Scientist: The surface this nanobody covers spans strands, helices and loops of a transposase IS200-like domain-containing protein from Eubacteriales.

The target is: METKDKLPKRKKNRLKDYDYSGSGAYFITVCTKEGECIFWDKSQPEFVGEDSILPPENVRLSTCGEIVKEAIEFIPKQYTHIELLRYVVMPNHIHMVLFIPYTDGKTIASPTGISTVVGQMKRYVSKKIGEGIWQKSFHDHVIRDKSDYEEIEKYIYENPAKWQYDCFYKKSK

The starting binder is: EVQLVESGGGLVQAGESLRLSCAASGSSRRLFLMGWYRQPPGKQREGVAAIMFTGATMYAESVKGRFAISKANAKNTVYLQMNSLRPEDTAVYYCKVENSRSSYWGQGTQVTVSS

Co-folded model of the target and the binder:
């Protein structure tokens, strides 16, 4: 599957009172219960070193991590109004950037909001794993401009290489 | 250049509490993660708790329910409330902050828990 590598674009001629509740780029973090580290395979080194390169797509995932990866990648297939720009699966949490374009002059029948999309992804993963694994809710940040996106993109890309037993890595059950 | 000022360590008896603080200054970039690591005597450094700029928190299993991480949004300051301390919590505690480019570490503060 081809992942789009576009930076979020600021929409031209947007009013200063624009409603950010639906359209825009969102940085999403979802964490496991009590920070339980279940998403990386045991063979994935727990310390990679600051000079190492470990792109998110090269991380060795556990069975639970693969389920989460599949659920994340399915989001734009299920919700055609949503683009998946970047993501990473860390041992006890995920980050992803979801983009909802504003469609000037077009009607979007019943656009599903970010809260619902994330909730359905979390539920699917818990059902497939066979137990509740997530903290309640999720955390988000609305990406304001190109500079904000570039910082976030870099953080996501470099996140696996910076993992140094951060907040305990627990083997999968 | 990010500068970290840690405080709050010390010697306490088992069952008592301590509160660590770490104030970050000098960053022109968003701090994505702020957290605490510890190095017990003769052991490798290990993660304790972290908080994302979004408010998301993560805890090591050994401290869940006893320690609480929080931050002061306007001050770039992270706190670790350590309750029900045990001798095995004895360690040097290091503050860590991350921006999009680098991790920065505090100098460490000693926490000693006597039985």
């Amino acid at each position: 599957m081809e992942t789009k590598d576009k930076l979020p674009k600021r929409k031209k001629n947007r009013l200063k009172d624009y409603d950010y509740s639906g359209s825009g780029a969102y940085f999403i973090t979802v964490c496991t219960k009590e920070g339980e580290c279940i998403f990386w395979d045991k063979s994935q080194p727990e310390f990679v070193g600051e000079d190492s390169i470990l792109p998110p797509e090269n991380v060795r995932l556990s069975t639970c991590g693969e389920i989460v990866k599949e659920a994340i990648e399915f989001i734009p297939k299920q919700y055609t109004h949503i683009e998946l720009l970047r993501y990473v699966v860390m041992p006890n949490h995920i980050h992803m950037v979801l983009f909802i374009p504003y469609t000037d002059g077009k009607t979007i029948a019943s656009p599903t909001g970010i809260s619902t999309v994330v909730g359905q992804m979390k539920r699917y993963v818990s059902k497939k794993i066979g137990e509740g694994i997530w903290q309640k809710s999720f955390h988000d940040h609305v990406i304001r401009d190109k500079s904000d996106y570039e910082e976030i993109e870099k953080y996501i890309y470099e996140n696996p290489a910076k993992w140094q037993y951060d907040c305990f890595y627990k083997k999968s059950k | 250049e990010v500068q970290l000022v840690e405080s709050g360590g010390g010697l306490v008896q088992a069952g008592e509490s301590l509160r660590l603080s770490c104030a970050a200054s000098g960053s022109s970039r968003r701090l994505f993660l702020m957290g605490w690591y510890r190095q017990p005597p003769g052991k490798q450094r290990e993660g304790v708790a972290a908080i994302m700029f979004t408010g998301a928190t993560m805890y090591a299993e050994s401290v869940k329910g006893r320690f609480a991480i929080s931050k002061a949004n306007a001050k770039n300051t992270v706190y670790l409330q350590m309750n029900s301390l045990r001798p095995e919590d004895t360690a040097v505690y290091y503050c860590k902050v991350e921006n999009s480019r680098s991790s920065y570490w505090g100098q460490g503060t000693q926490v000693t828990v006597s039985s």

Colleague: Every structure and binding effect here is computed, not measured. Numbering runs sequentially along each chain, without an antibody scheme. Each candidate is built from and compared with the reference, the best design so far.

Scientist: Does the A56L variant, changed in CDR2, hold the target more tightly?

Colleague: Seemingly not; its predicted grip loosens. Alanine rests against target H139, and leucine also reaches T29, C31 and F168. However, binder Y37 trades its hydrogen bond with target D166 for one with Y165, and binder T57 loses its backbone bond to target Q135. The extra bulk may unsettle the fit.

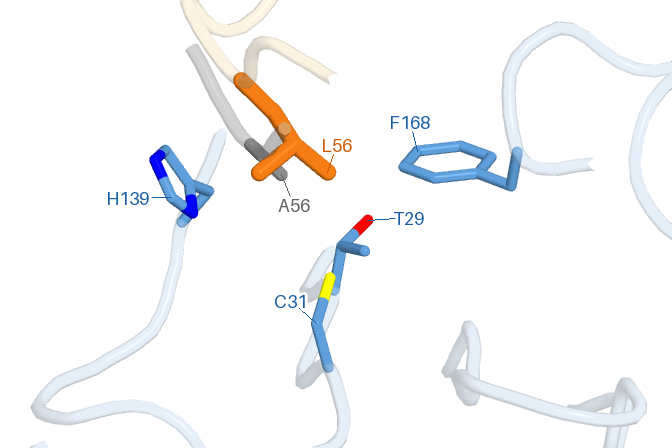
A56L beside target T29, C31, H139 and F168, with the old side chain gray, the new orange and target residues blue. Dashes in these pictures mark polar contacts in a single prediction; the discussion ignores those that don't recur across predictions.

Scientist: After R30I/F32V in CDR1, does it bind more or less avidly?

Colleague: Far less avidly, the predictions say. Binder R30 forms a salt bridge with target D148, while F32 lies against the target's helical E151, I152 and Y155. The candidate cannot be placed reliably. Losing either the charge or the ring could be responsible.

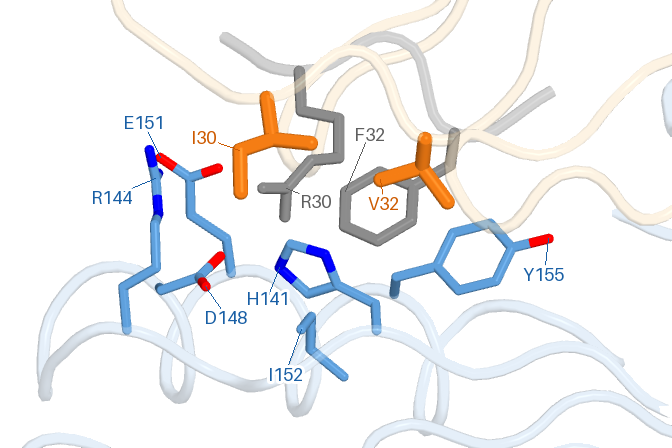
R30I/F32V with target H141, R144, D148, E151, I152 and Y155.

Scientist: Would F32N bind weaker than the reference, or stronger?

Colleague: Much weaker, by prediction, with no dependable binding arrangement. Small, polar asparagine probably cannot replace the broad nonpolar face that phenylalanine presents to the target helix.

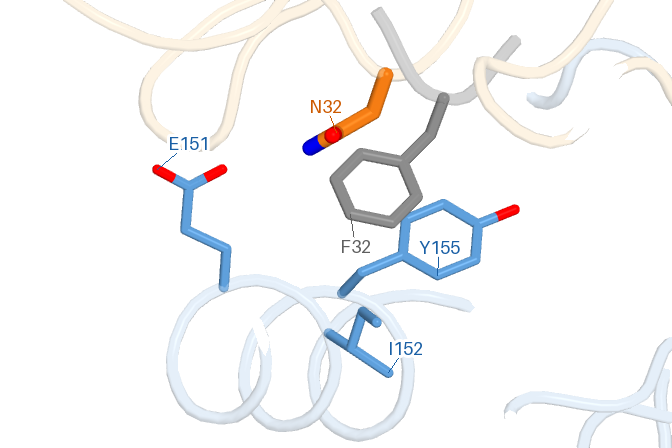
F32N with target E151, I152 and Y155.

Scientist: Weaker or stronger: the binder with R30S?

Colleague: Far weaker, as modelled, and its position becomes uncertain. Serine has neither the reach nor the charge to keep the salt bridge with target D148, which suggests this acidic patch helps anchor the binder.

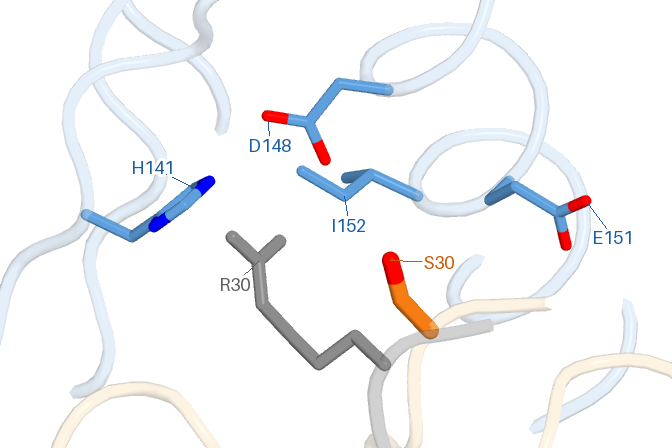
R30S with target H141, D148, E151 and I152.

Scientist: Suppose M52Y/A56F goes into CDR2. What happens to binding?

Colleague: It is expected to weaken sharply. Binder M52 sits against target F27 and H95, and A56 against H139, all on strands. No trustworthy placement emerges with the two rings. They may crowd this surface, but neither can be blamed individually.

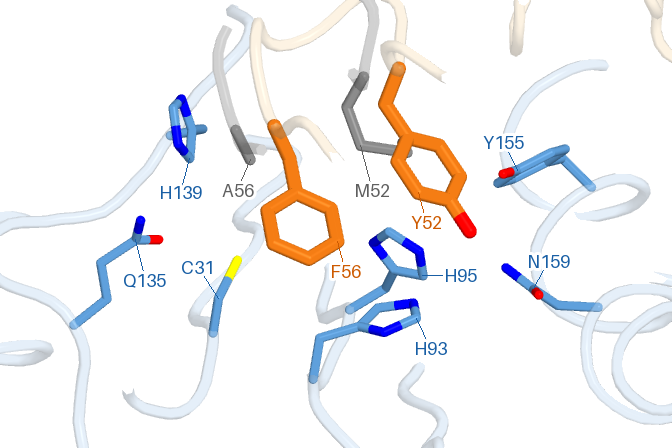
M52Y/A56F with target C31, H93, H95, Q135, H139, Y155 and N159.

Scientist: Tell me if M52K compromises binding.

Colleague: Yes, predicted binding suffers badly, leaving no clear pose. Lysine is flexible like methionine, but burying its charge against target F27 and H95 is probably costly.

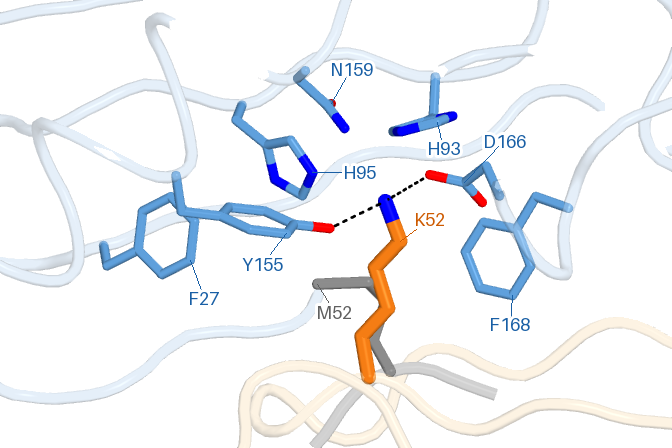
M52K with target F27, H93, H95, Y155, N159, D166 and F168.

Scientist: Does A56R hold on more tightly?

Colleague: Seemingly not; its computed grip loosens greatly. Its new contacts are uncertain, but long, charged arginine plausibly fits poorly where alanine's methyl group meets target H139.

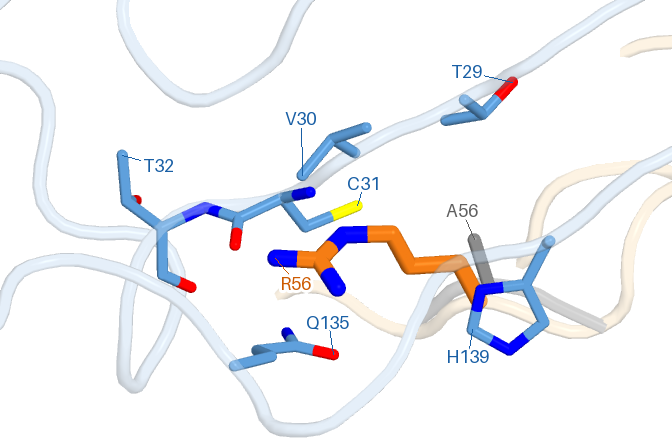
A56R laid onto the earlier design's pose, with target T29, V30, C31, T32, Q135 and H139.

Scientist: After A56Y, is binding more or less avid?

Colleague: Much less avid in the prediction, again without a settled pose. Aliphatic, charged and aromatic replacements all lose to alanine, so limited room beside target H139 is the simplest inference. The starting binder remains the reference.

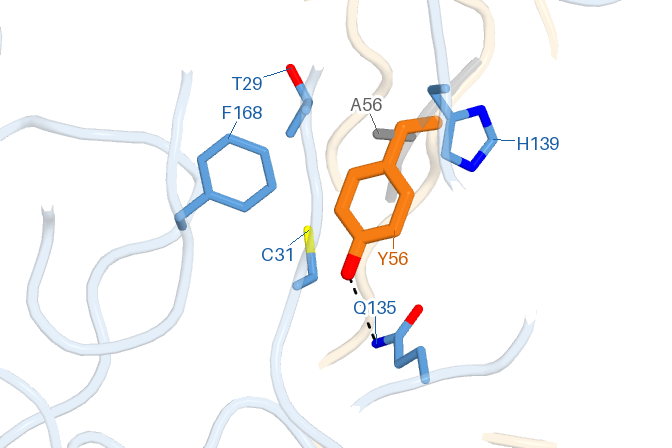
A56Y with target T29, C31, Q135, H139 and F168.

Scientist: Would R101V, in CDR3, bind weaker or stronger than the reference?

Colleague: Stronger, the model suggests, so this candidate becomes the reference. Arginine only grazes target K154, E158 and K162, whereas valine settles against K154. It may suit the lysine's hydrocarbon stem while removing a positive charge near both lysines.

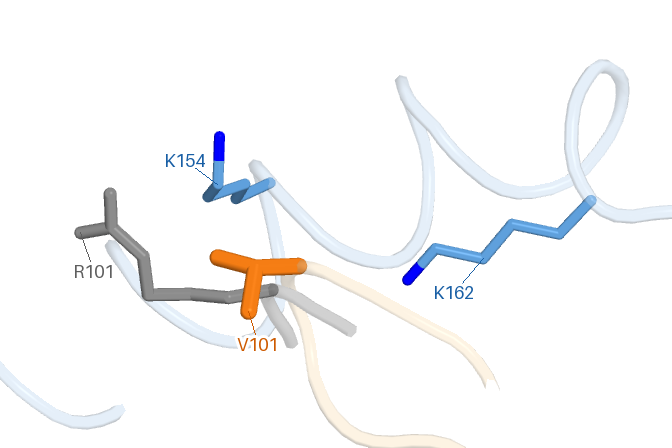
R101V with target K154 and K162.

Scientist: Weaker or stronger: S100W/S102N, on either side of that valine?

Colleague: Far weaker, by computation. In the reference, S100 makes a backbone hydrogen bond to target K162, and S102 brushes target E50 and K162. The candidate has no reliable placement. Bulky tryptophan might displace the loop, though asparagine could contribute too.

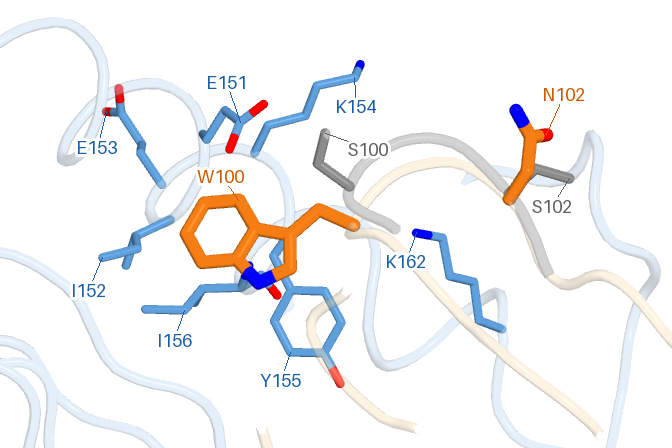
S100W/S102N laid onto the earlier design's pose, with target E151, I152, E153, K154, Y155, I156 and K162.

Scientist: Suppose M52F is introduced. What happens?

Colleague: Predicted binding improves greatly, and M52F joins R101V in the reference. Methionine touches target F27, H95 and Y155; phenylalanine lies against T29, C31, H93 and H95. Elsewhere, binder F32 now reaches target F27, binder R30 gains a backbone hydrogen bond with E151, and binder R45 meets Y165. A flat, nonpolar ring seems to fit these strands and help seat the rest of the binder.

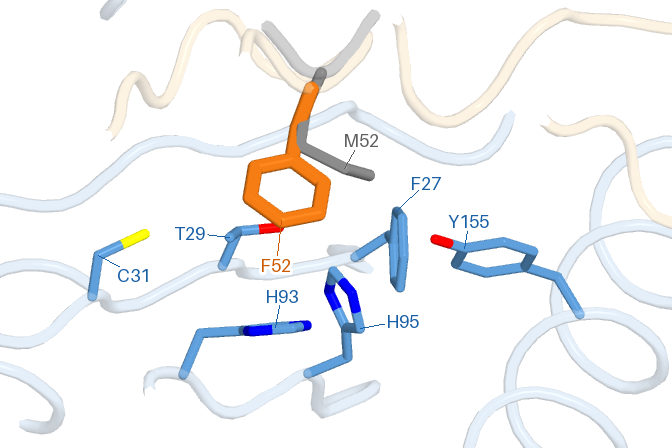
M52F with target F27, T29, C31, H93, H95 and Y155.

Scientist: Tell me if L33E/T57S, in CDR1 and CDR2, compromises binding.

Colleague: It doesn't; modelled binding strengthens, and both swaps enter the reference. L33 only skims target Y155, while E33 sits near target D166, where like charges should repel. S57 keeps the backbone hydrogen bond to target Q135. Binder E98 exchanges its hydrogen bond with target Y155 for packing against Y155 and K162, and binder R45 and F53 lose touch with target Y165 and F27, respectively. These contacts don't explain the gain, and neither swap can take sole credit.

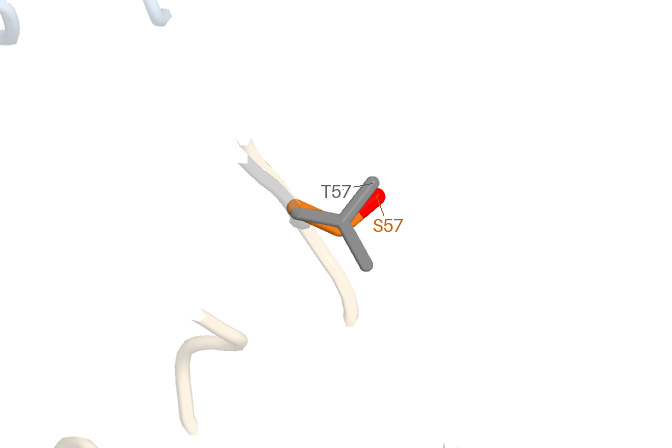
T57S, with no target residue close enough to be drawn.

Scientist: Does T54S, in CDR2, tighten the hold?

Colleague: Seemingly not; the predicted grip stays similar, and the reference keeps threonine. T54 touches target F27, T29, H139 and D140 and hydrogen-bonds to T29. Serine, a methyl group smaller, retains only H139 and D140, so the lost contacts apparently add little.

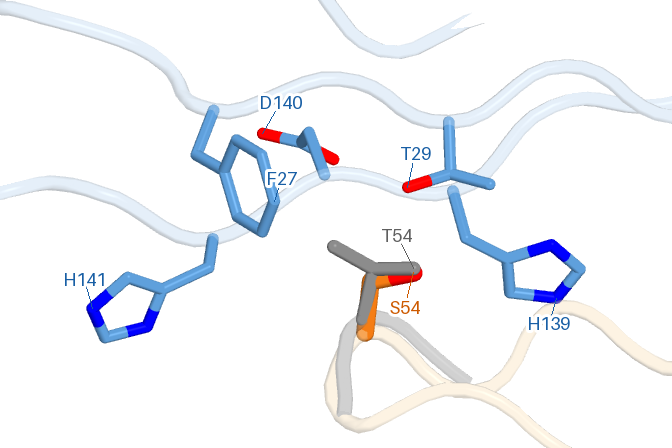
T54S with target F27, T29, H139, D140 and H141.

Scientist: After F52L/S102G, does it bind more or less avidly?

Colleague: Far less avidly, as computed. Leucine keeps target T29 but leaves C31, H93 and H95 for C167 and F168, while glycine loses serine's faint contact with target K162. The binder shifts: its R30 and E33 gain hydrogen bonds to target H141 and Y155, but its G47 and T54 lose theirs to C167 and T29, and its F32 leaves F27. Removing the ring is a plausible cause, although glycine may also loosen CDR3.

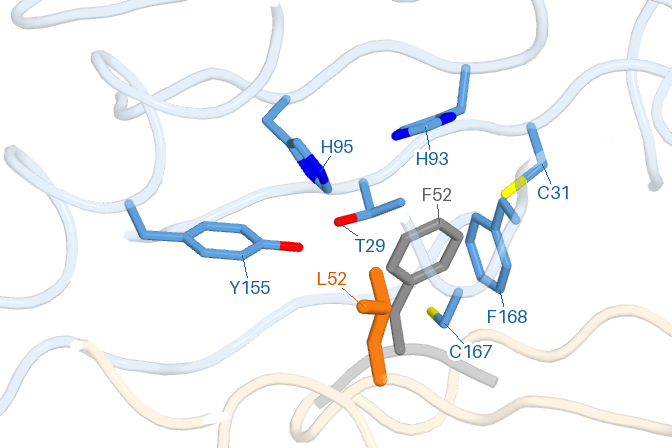
F52L with target T29, C31, H93, H95, Y155, C167 and F168.

Scientist: Would F52L/G55I be weaker than the reference, or stronger?

Colleague: Much weaker is the prediction, with no credible pose. The ring against target H93 and H95 is removed again, and G55, scarcely in contact with target H139, gains a branched side chain that could strain CDR2. Both leucine candidates fare poorly, but neither isolates F52L.

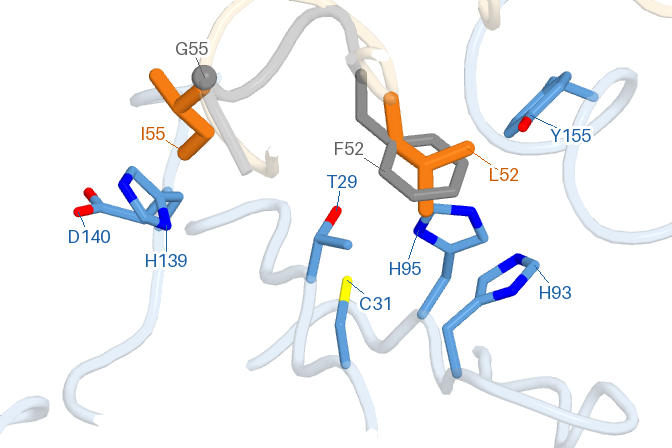
F52L/G55I laid onto the earlier design's pose, with target T29, C31, H93, H95, H139, D140 and Y155.

Scientist: Which design is best overall?

Colleague: The one carrying L33E/M52F/T57S/R101V. It is predicted to bind far better than the start, with a confidently modelled interface.

Its sequence is: EVQLVESGGGLVQAGESLRLSCAASGSSRRLFEMGWYRQPPGKQREGVAAIFFTGASMYAESVKGRFAISKANAKNTVYLQMNSLRPEDTAVYYCKVENSVSSYWGQGTQVTVSS

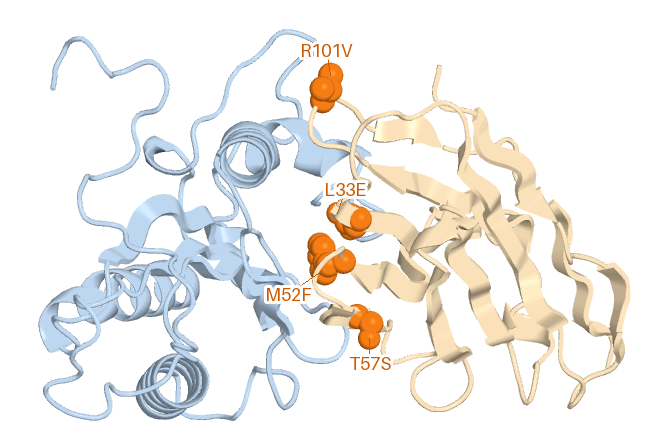
The whole final complex, with the target pale blue, the binder pale orange and side chains that differ from the start as orange spheres.

Scientist: So what does this target want from a binder?

Colleague: The predictions favor nonpolar aromatic rings at binder positions 52 and 32: F52 against target T29, C31, H93 and H95, and F32 against F27, E151, I152 and Y155. They favor a long, positive side chain at 30, pairing with target D148 and E151, a small one at 56, and valine over arginine at 101. E33 and S57 are supported only as a pair, while position 54 accepts threonine or serine.

Around these, binder M58 nestles against target C31 and F168, and binder K64 and E98 form salt bridges with target E34 and K162, though no swap tests their worth.

The predictions argue against bulk at 56, lysine at 52, and small polar replacements at 30 or 32. They also disfavor leucine or tyrosine at 52 and larger residues at 55 or 100, but that evidence comes only from combined swaps.